The target is CsgF, a curli production assembly/transport component from Flavobacteriales.

Target sequence: MKTSGIIVFLLTVSFFSAQNIKIQIADLPKDRVEGYNQSFFCLVGALKKSDKNQASRLISDQLKADNSDLLIQNLSGGISFERKMKMHQTGTIEIDGVMYPAVQYKYEADSSVSPTDIITVVFQNDGKIKKIIPYYSK

Starting nanobody, numbered sequentially along the chain: QLQLVESGGGLVQAGGSLRLSCTASGSMRAAGWFRQGPGKEREFVASINRSGDSIYYADSVKGRFTISRDNAKNTLYLQMNSLKSEDTAVYYCAAYPAGSLFTDDLHWGKGTRVTVSS

Co-folded model of the target and the binder:
């Protein structure tokens, strides 16, 4: 059944479709969300301090292998470390046929109903960060 | 598909200098240099953000190597001074395309060989 784009997610979900990645908004178990948020905010703290060793412990092995210093610099173009962030919504994302938990974060000062400056973070079941999708508006 | 082409490698005597270039087929966000010495794993050398105001170096090259970029030419540079035999490696350019939204969309060049003779 065809669902119209991003917008017709009548039951609690919104579709964010980029490069075969689809985000379905849904509730996740509370204790798991607490762990995901801790992983992400610890990563933000590590990035703010340029602490490469701490950052690499929070990301998946694939992301560690070649490029943690370059990854940190790339993320700094899409994340404002000076602004406080908070959880916006949770859900799941399908990557290559596998469903992963995802959490979206927004800047706390953004009072808009539909914020555009969002960071989407995809987690592994062990709480490590699989992907980060910042908003590169520039 | 972002393509990266390194140039400027060659044979140089210890204490000498060499400048590497990496020309990209499109705009880059964060970009950097890595190297792989004989029988070793690939290691980080230097990186630079898009605006050029955030730069990191591996401890082994600090003070001797300088990374820079020219965004109008889609080109990344590595100036290597006071070269040592330990700097002998294939040097790779790596970059995230400016249009990419993903943390795992890193692109690599094919490498350019640098040999430092004593």
């Amino acid at each position: 059944m065809k669902t119209s784009g991003i917008i017709v997610f009548l039951l609690t979900v919104s579709f964010f479709s980029a490069q075969n990645i689809k985000i379905q908004i849904a509730d996740l178990p509370k204790d798991r969300v607490e762990g995901y948020n801790q992983s992400f905010f610890c990563l933000v703290g590590a990035l703010k301090k340029s602490d490469k060793n701490q950052a690499s412990r929070l990301i998946s092995d694939q992301l560690k292998a070649d490029n943690s210093d370059l990854l940190i610099q790339n993320l700094s173009g899409g994340i404002s470390f000076e602004r406080k962030m908070k959880m916006h919504q949770t859900g799941t994302i399908e990557i290559d046929g596998v469903m992963y938990p995802a959490v979206q974060y927004k800047y706390e000062a953004d009072s808009s109903v539909s914020p555009t400056d969002i960071i989407t973070v995809v987690f592994q079941n062990d709480g490590k960060i699989k992907k980060i999708i910042p908003y590169y508006s520039k | 598909q972002l393509q990266l082409v390194e140039s400027g490698g060659g044979l140089v005597q210890a204490g000498g200098s060499l400048r590497l270039s990496c020309t990209a087929s499109g705009s880059m966000r964060a970009a950097g240099w890595f190297r792989q010495g004989p029988g070793k794993e690939r290691e980080f050398v230097a990186s630079i953000n898009r605006s050029g105001d955030s730069i990191y170096y591996a401890d082994s090259v600090k003070g001797r190597f300088t990374i820079s970029r020219d965004n109008a030419k889609n080109t990344l540079y590595l100036q290597m001074n006071s070269l040592k035999s330990e700097d002998t490696a294939v040097y790779y350019c790596a970059a995230y395309p400016a249009g990419s939204l993903f943390t795992d969309d890193l692109h690599w060049g094919k490498g350019t060989r640098v040999t430092v003779s004593s």

All structures and binding outcomes here are computed predictions, and none has been measured in an experiment.

## Leu101Pro

The binder's Leu101 only grazes the target's Ile133, Pro134 and Tyr136. With Leu101Pro, the binder's predicted hold tightens, and this design becomes the parent for further replacements. Proline settles against target Ile133, and its ring may help by stiffening the binding loop.

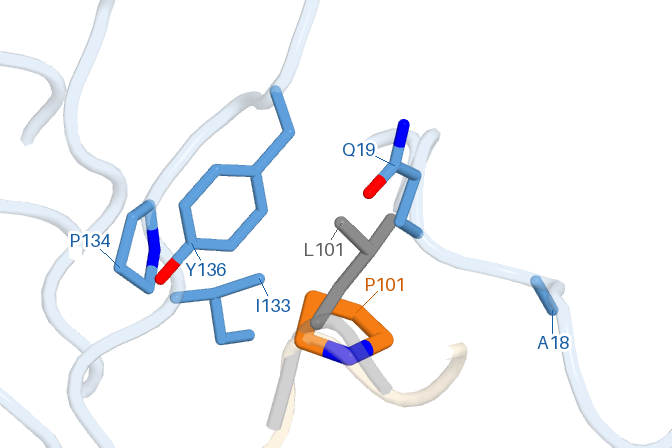
Leu101Pro near target Ile133, Pro134 and Tyr136, with the old side chain gray, the new one orange and target residues blue. The close-ups each come from a single predicted structure, whose polar contacts are dashed; the text counts only contacts that most of the models share.

## Thr103Leu

Thr103 rests on the target's Leu71, Leu75 and Ile132 and hydrogen-bonds to the Ile132 backbone. Versus the parent, Thr103Leu is predicted to bind worse, so threonine stays. Leucine touches the same residues plus target Pro134, and bonds to Ile132 through its backbone. The added bulk may not repay the loss of threonine's hydroxyl.

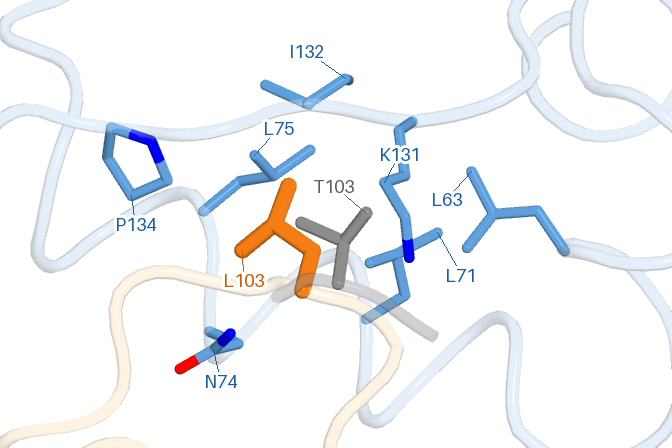
Thr103Leu among target Leu71, Leu75, Ile132 and Pro134.

## Asn49His

Asn49 brushes the target's Gln73. Following Asn49His, the binder is expected to bind far less tightly, and the parent stands. No reliable pose emerges, so crowding by the larger ring is only a guess.

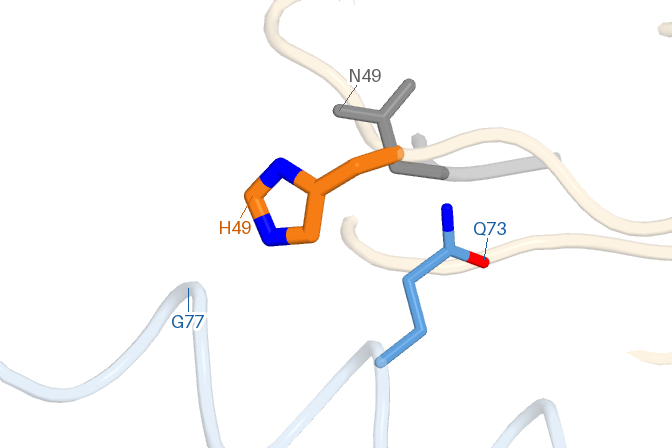
Asn49His laid onto the parent's pose, near target Gln73 and Gly77.

## Ser51Asp, Phe102Leu and Asp104Thr

Ser51 has no stable target contact, Phe102 lies against target Ile21 and Ile133, and Asp104 forms a salt bridge with target Lys131. With all three replaced, the modelled hold tightens, making this the new parent.

The binder shifts. Asp51 still has no steady partner, while Leu102 meets target Leu75, Gly78 and Ile132. Thr104 nestles against target Leu63, Leu71 and Ile132 and hydrogen-bonds to the Ile132 backbone. Its methyl and hydroxyl plausibly suit a greasy patch with exposed backbone, though no single replacement can claim the gain.

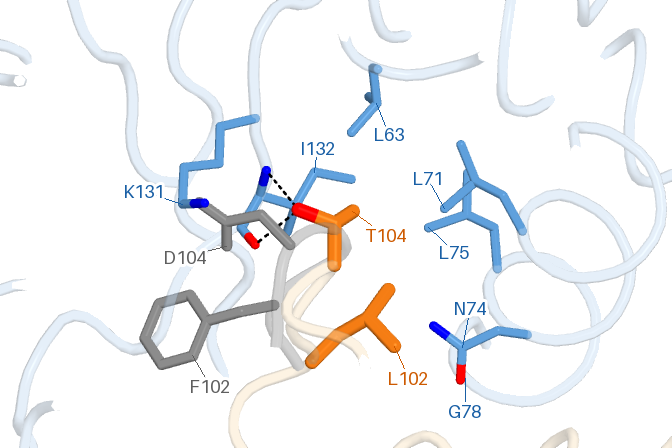
Phe102Leu and Asp104Thr near target Leu63, Leu71, Leu75 and Ile132, with the old binder laid onto the new pose.

## Pro101Leu, Leu102Phe and Thr104Asp

This design restores three starting residues. In the parent, Pro101 touches target Pro134, while Leu102 and Thr104 share the patch around target Ile132. Versus that parent, the design binds worse in the prediction and is dropped.

In a shifted pose, Leu101 makes only glancing contacts, Phe102 lies on target Lys131 and Ile133, and Asp104 pairs with Lys131 again. The salt bridge apparently cannot make up for the lost packing and backbone bonds, though the three effects cannot be separated.

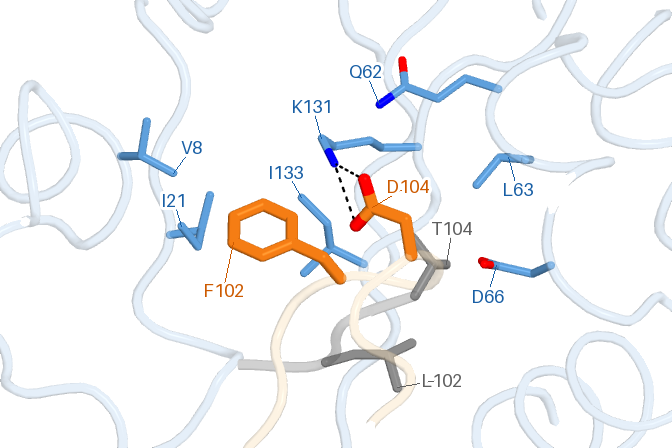
Leu102Phe and Thr104Asp near target Lys131 and Ile133, with the old binder laid onto the new pose.

## Gly32Tyr

Gly32 just reaches the target's Leu70. Following Gly32Tyr, predicted binding is far weaker, and glycine is kept. The binder cannot be placed with confidence, perhaps because there is no room for an aromatic ring here.

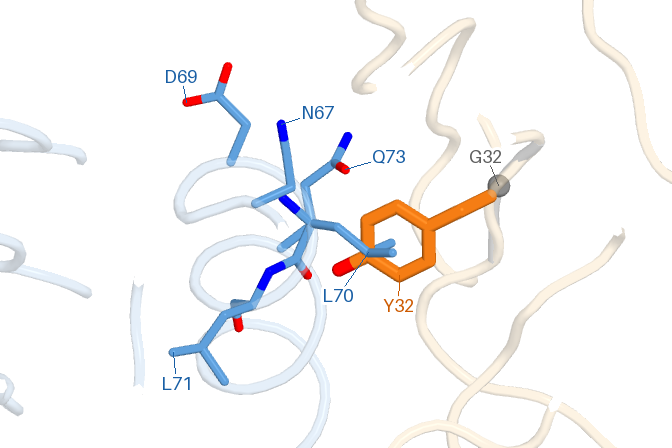
Gly32Tyr laid onto the parent's pose, near target Asp69, Leu70 and Gln73.

## Gly32Leu

The same glycine beside target Leu70 now becomes leucine. With Gly32Leu, the computed hold loosens, so the parent is unchanged. Leucine does press against Leu70, but the binder adopts a different pose. Together with the tyrosine result, this suggests that bulk here obstructs a close approach.

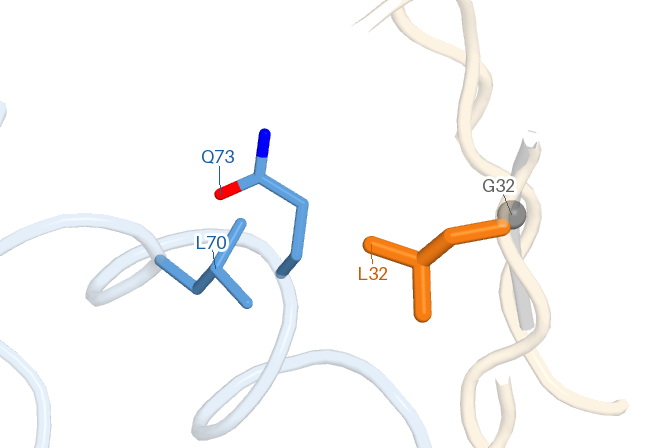
Gly32Leu near target Leu70 and Gln73, with the old binder laid onto the new pose.

## Ala31Lys

Ala31 also makes faint contact with target Leu70. Versus the parent, Ala31Lys is predicted to bind far worse and is discarded. There is no dependable pose to inspect, but a long, charged side chain probably fits poorly beside that leucine.

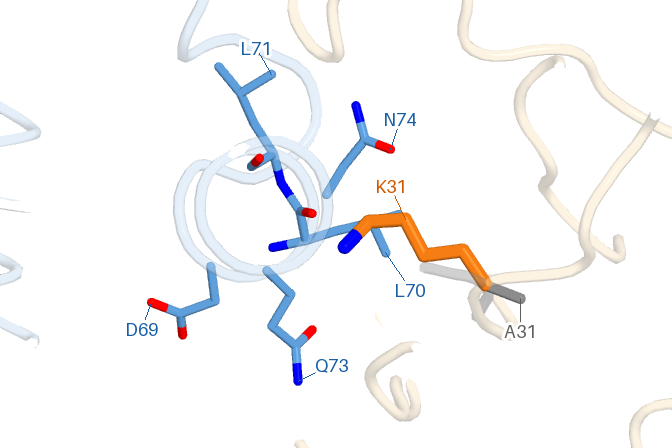
Ala31Lys laid onto the parent's pose, near target Leu70, Gln73 and Asn74.

## Ser100Gly

Ser100 skims the target's Thr116. Following Ser100Gly, the binder is expected to bind far more tightly, and it becomes the parent.

Glycine has no steady contact of its own. Elsewhere, binder Arg29 gains packing with target Gly77, binder Pro101 reaches target Tyr136, and binder Tyr56 hydrogen-bonds to target Lys52, although binder Asp105 loses a salt bridge to target Lys131. Glycine's backbone freedom may let the loop turn more comfortably just before the proline.

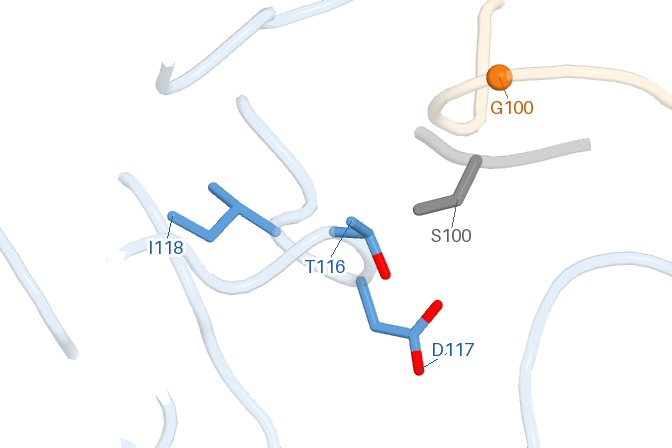
Ser100Gly near target Thr116, Asp117 and Ile118.

## Leu102Lys

Leu102 now sits among the target's Gly78, Ile79, Ile119 and Ile132. With Leu102Lys, the predicted hold loosens sharply, so leucine stays. Lysine finds no stable partner, the pose shifts, and binder Arg29 loses its packing on target Asn74, Gly77 and Gly78. Burying a charge in this hydrophobic patch is probably too costly.

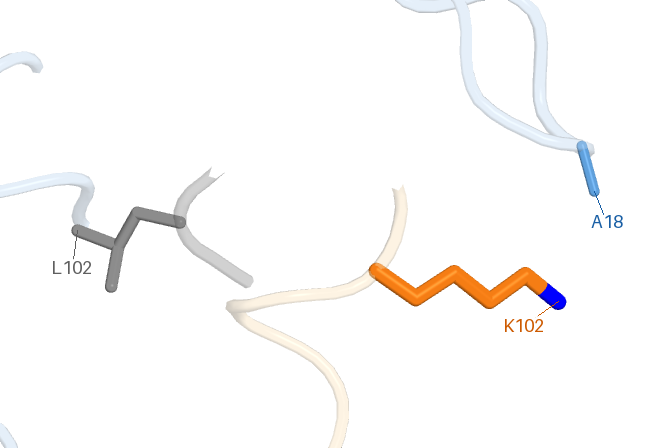
Leu102Lys near target Ala18, with the old binder laid onto the new pose.

## Tyr96Val

Tyr96 spans the target's Leu70, Leu71 and Asn74. Versus the parent, Tyr96Val is computed to bind worse and is not kept. Valine retains only Asn74, apparently being too short to cover the leucines.

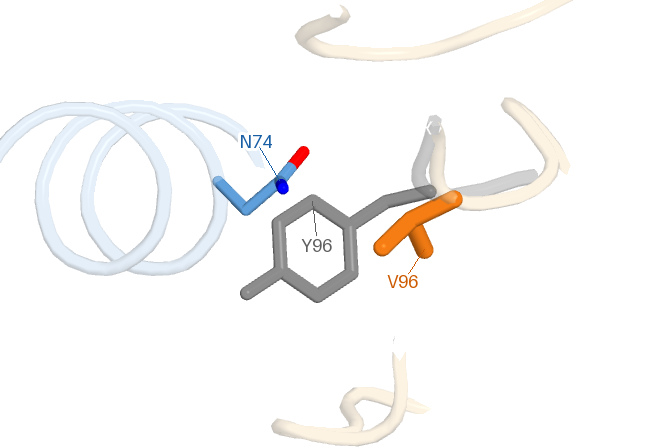
Tyr96Val near target Asn74, with the old binder laid onto the new pose.

## Thr104Met

Thr104 combines packing against target Leu63, Leu71 and Ile132 with hydrogen bonds to the Ile132 backbone. Following Thr104Met, the binder is predicted to bind much less tightly, and threonine remains. The pose shifts and methionine makes no lasting contact. Hydrophobicity alone seems insufficient at a site that suits a compact side chain with a hydroxyl.

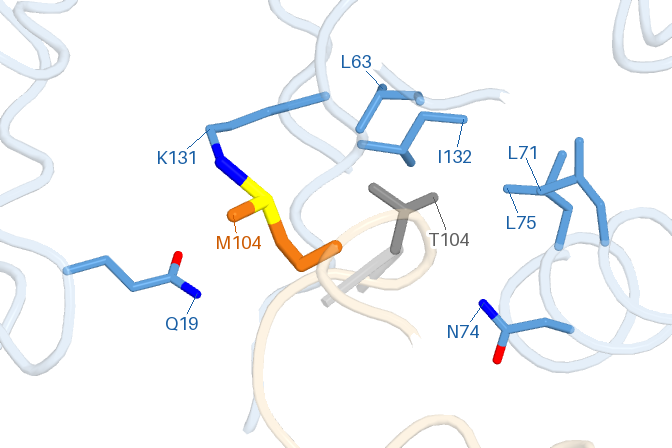
Thr104Met near target Leu63, Leu71 and Ile132.

## Tyr96Gln

Glutamine now replaces the tyrosine lying across target Leu70, Leu71 and Asn74. With Tyr96Gln, the modelled hold loosens, and the parent stands. Like valine, glutamine keeps only Asn74, which suggests that the broad ring earns its place by covering both leucines.

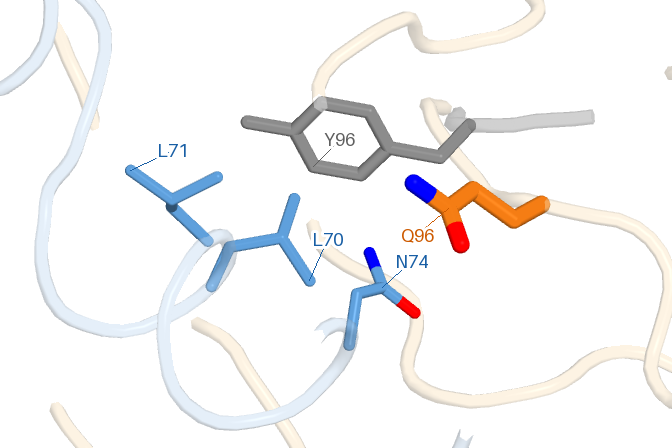
Tyr96Gln beside target Leu70, Leu71 and Asn74.

## Ser47Leu, Ile48Thr and Ser54Asn

Both serines hydrogen-bond to target Gln73, which Ile48 only brushes, and Ser47 also rests on target Leu70. Versus the parent, the triple replacement is expected to bind far worse and is set aside. It yields no trustworthy pose, so contacts cannot show which change is responsible.

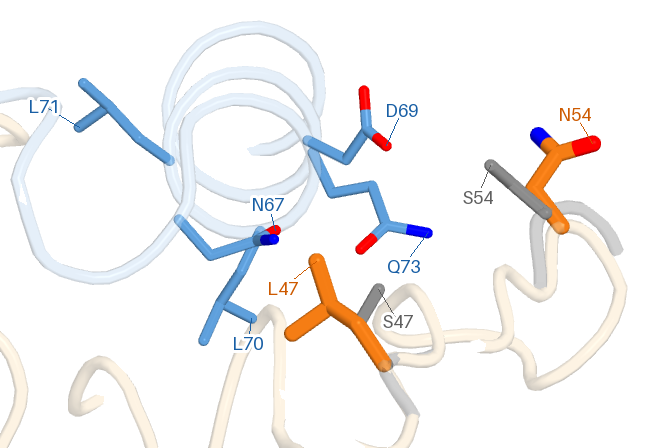
Ser47Leu and Ser54Asn laid onto the parent's pose, near target Leu70 and Gln73.

## Ser47Leu

This design changes only Ser47, the neighbor of target Leu70 and Gln73. Following Ser47Leu, predicted binding is far weaker, so serine stays. Again the pose is uncertain. Leucine alone is enough to cause a large loss, possibly by crowding the target helix.

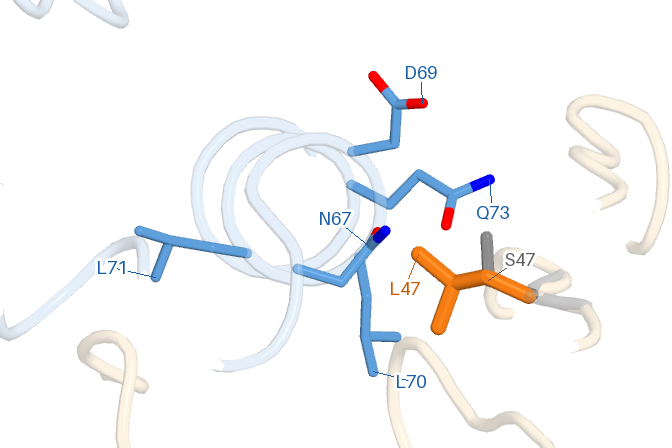
Ser47Leu laid onto the parent's pose, near target Asp69, Leu70 and Gln73.

## Ser54Arg, Ile55Thr and Thr104Asp

Ser54 hydrogen-bonds to target Gln73, Ile55 grazes it, and Thr104 grips the patch around target Ile132. With these replacements, the computed hold loosens greatly, and none is carried forward.

The pose shifts. Arg54 keeps only the backbone bond to Gln73, and Thr55 remains marginal. Asp104 touches target Leu63 and pairs with target Lys131, but lets go of Leu71 and Ile132. This fits a preference for threonine at 104, although the other changes may contribute.

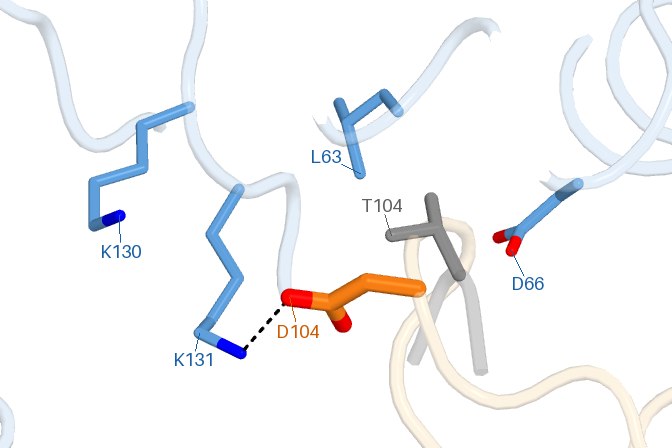
Thr104Asp near target Leu63 and Lys131, with the old binder laid onto the new pose.

## Ser47Val

Valine replaces the serine that touches target Leu70 and bonds to target Gln73. Versus the parent, Ser47Val is predicted to bind about equally well, and the parent is retained. Valine keeps the Leu70 contact without the hydrogen bond. Given the leucine result, size seems to matter more here than that bond.

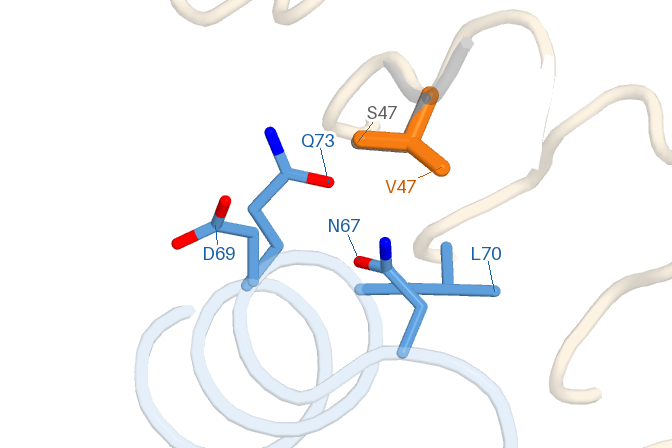
Ser47Val near target Leu70 and Gln73.

## What the predictions favor

The best design carries Ser51Asp, Ser100Gly, Leu101Pro, Phe102Leu and Asp104Thr. It is predicted to bind far better than the starting nanobody, with a confidently modelled interface.

Its sequence: QLQLVESGGGLVQAGGSLRLSCTASGSMRAAGWFRQGPGKEREFVASINRDGDSIYYADSVKGRFTISRDNAKNTLYLQMNSLKSEDTAVYYCAAYPAGGPLTTDLHWGKGTRVTVSS

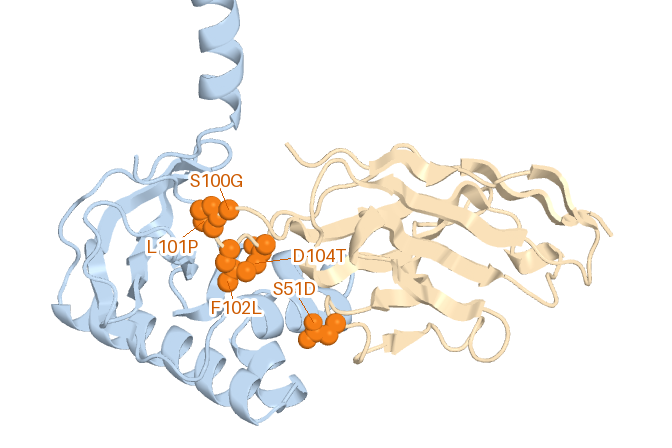
The final complex, with the target pale blue, the binder pale orange and side chains that differ from the start as orange spheres.

In the binder's long loop, the predictions favor a flexible Gly100 followed by Pro101, which lies along target Pro134 to Tyr136. Next come a hydrophobic Leu102 for the target's Ile79, Ile119 and Ile132, and compact threonines at 103 and 104 that hydrogen-bond to the Ile132 backbone.

Against the target helix, they favor an aromatic Tyr96 over the target's Leu70 and Leu71, with small residues at binder positions 31, 32 and 47, the last accepting serine or valine. The binder's Asn49 and Ser54 meet target Gln73, though Ser54 is never changed on its own.

The replacements to avoid, by these predictions, are bulky ones facing that helix, lysine at 102, longer hydrophobic side chains at 103 or 104, and probably aspartate at 104, even though it offers a salt bridge.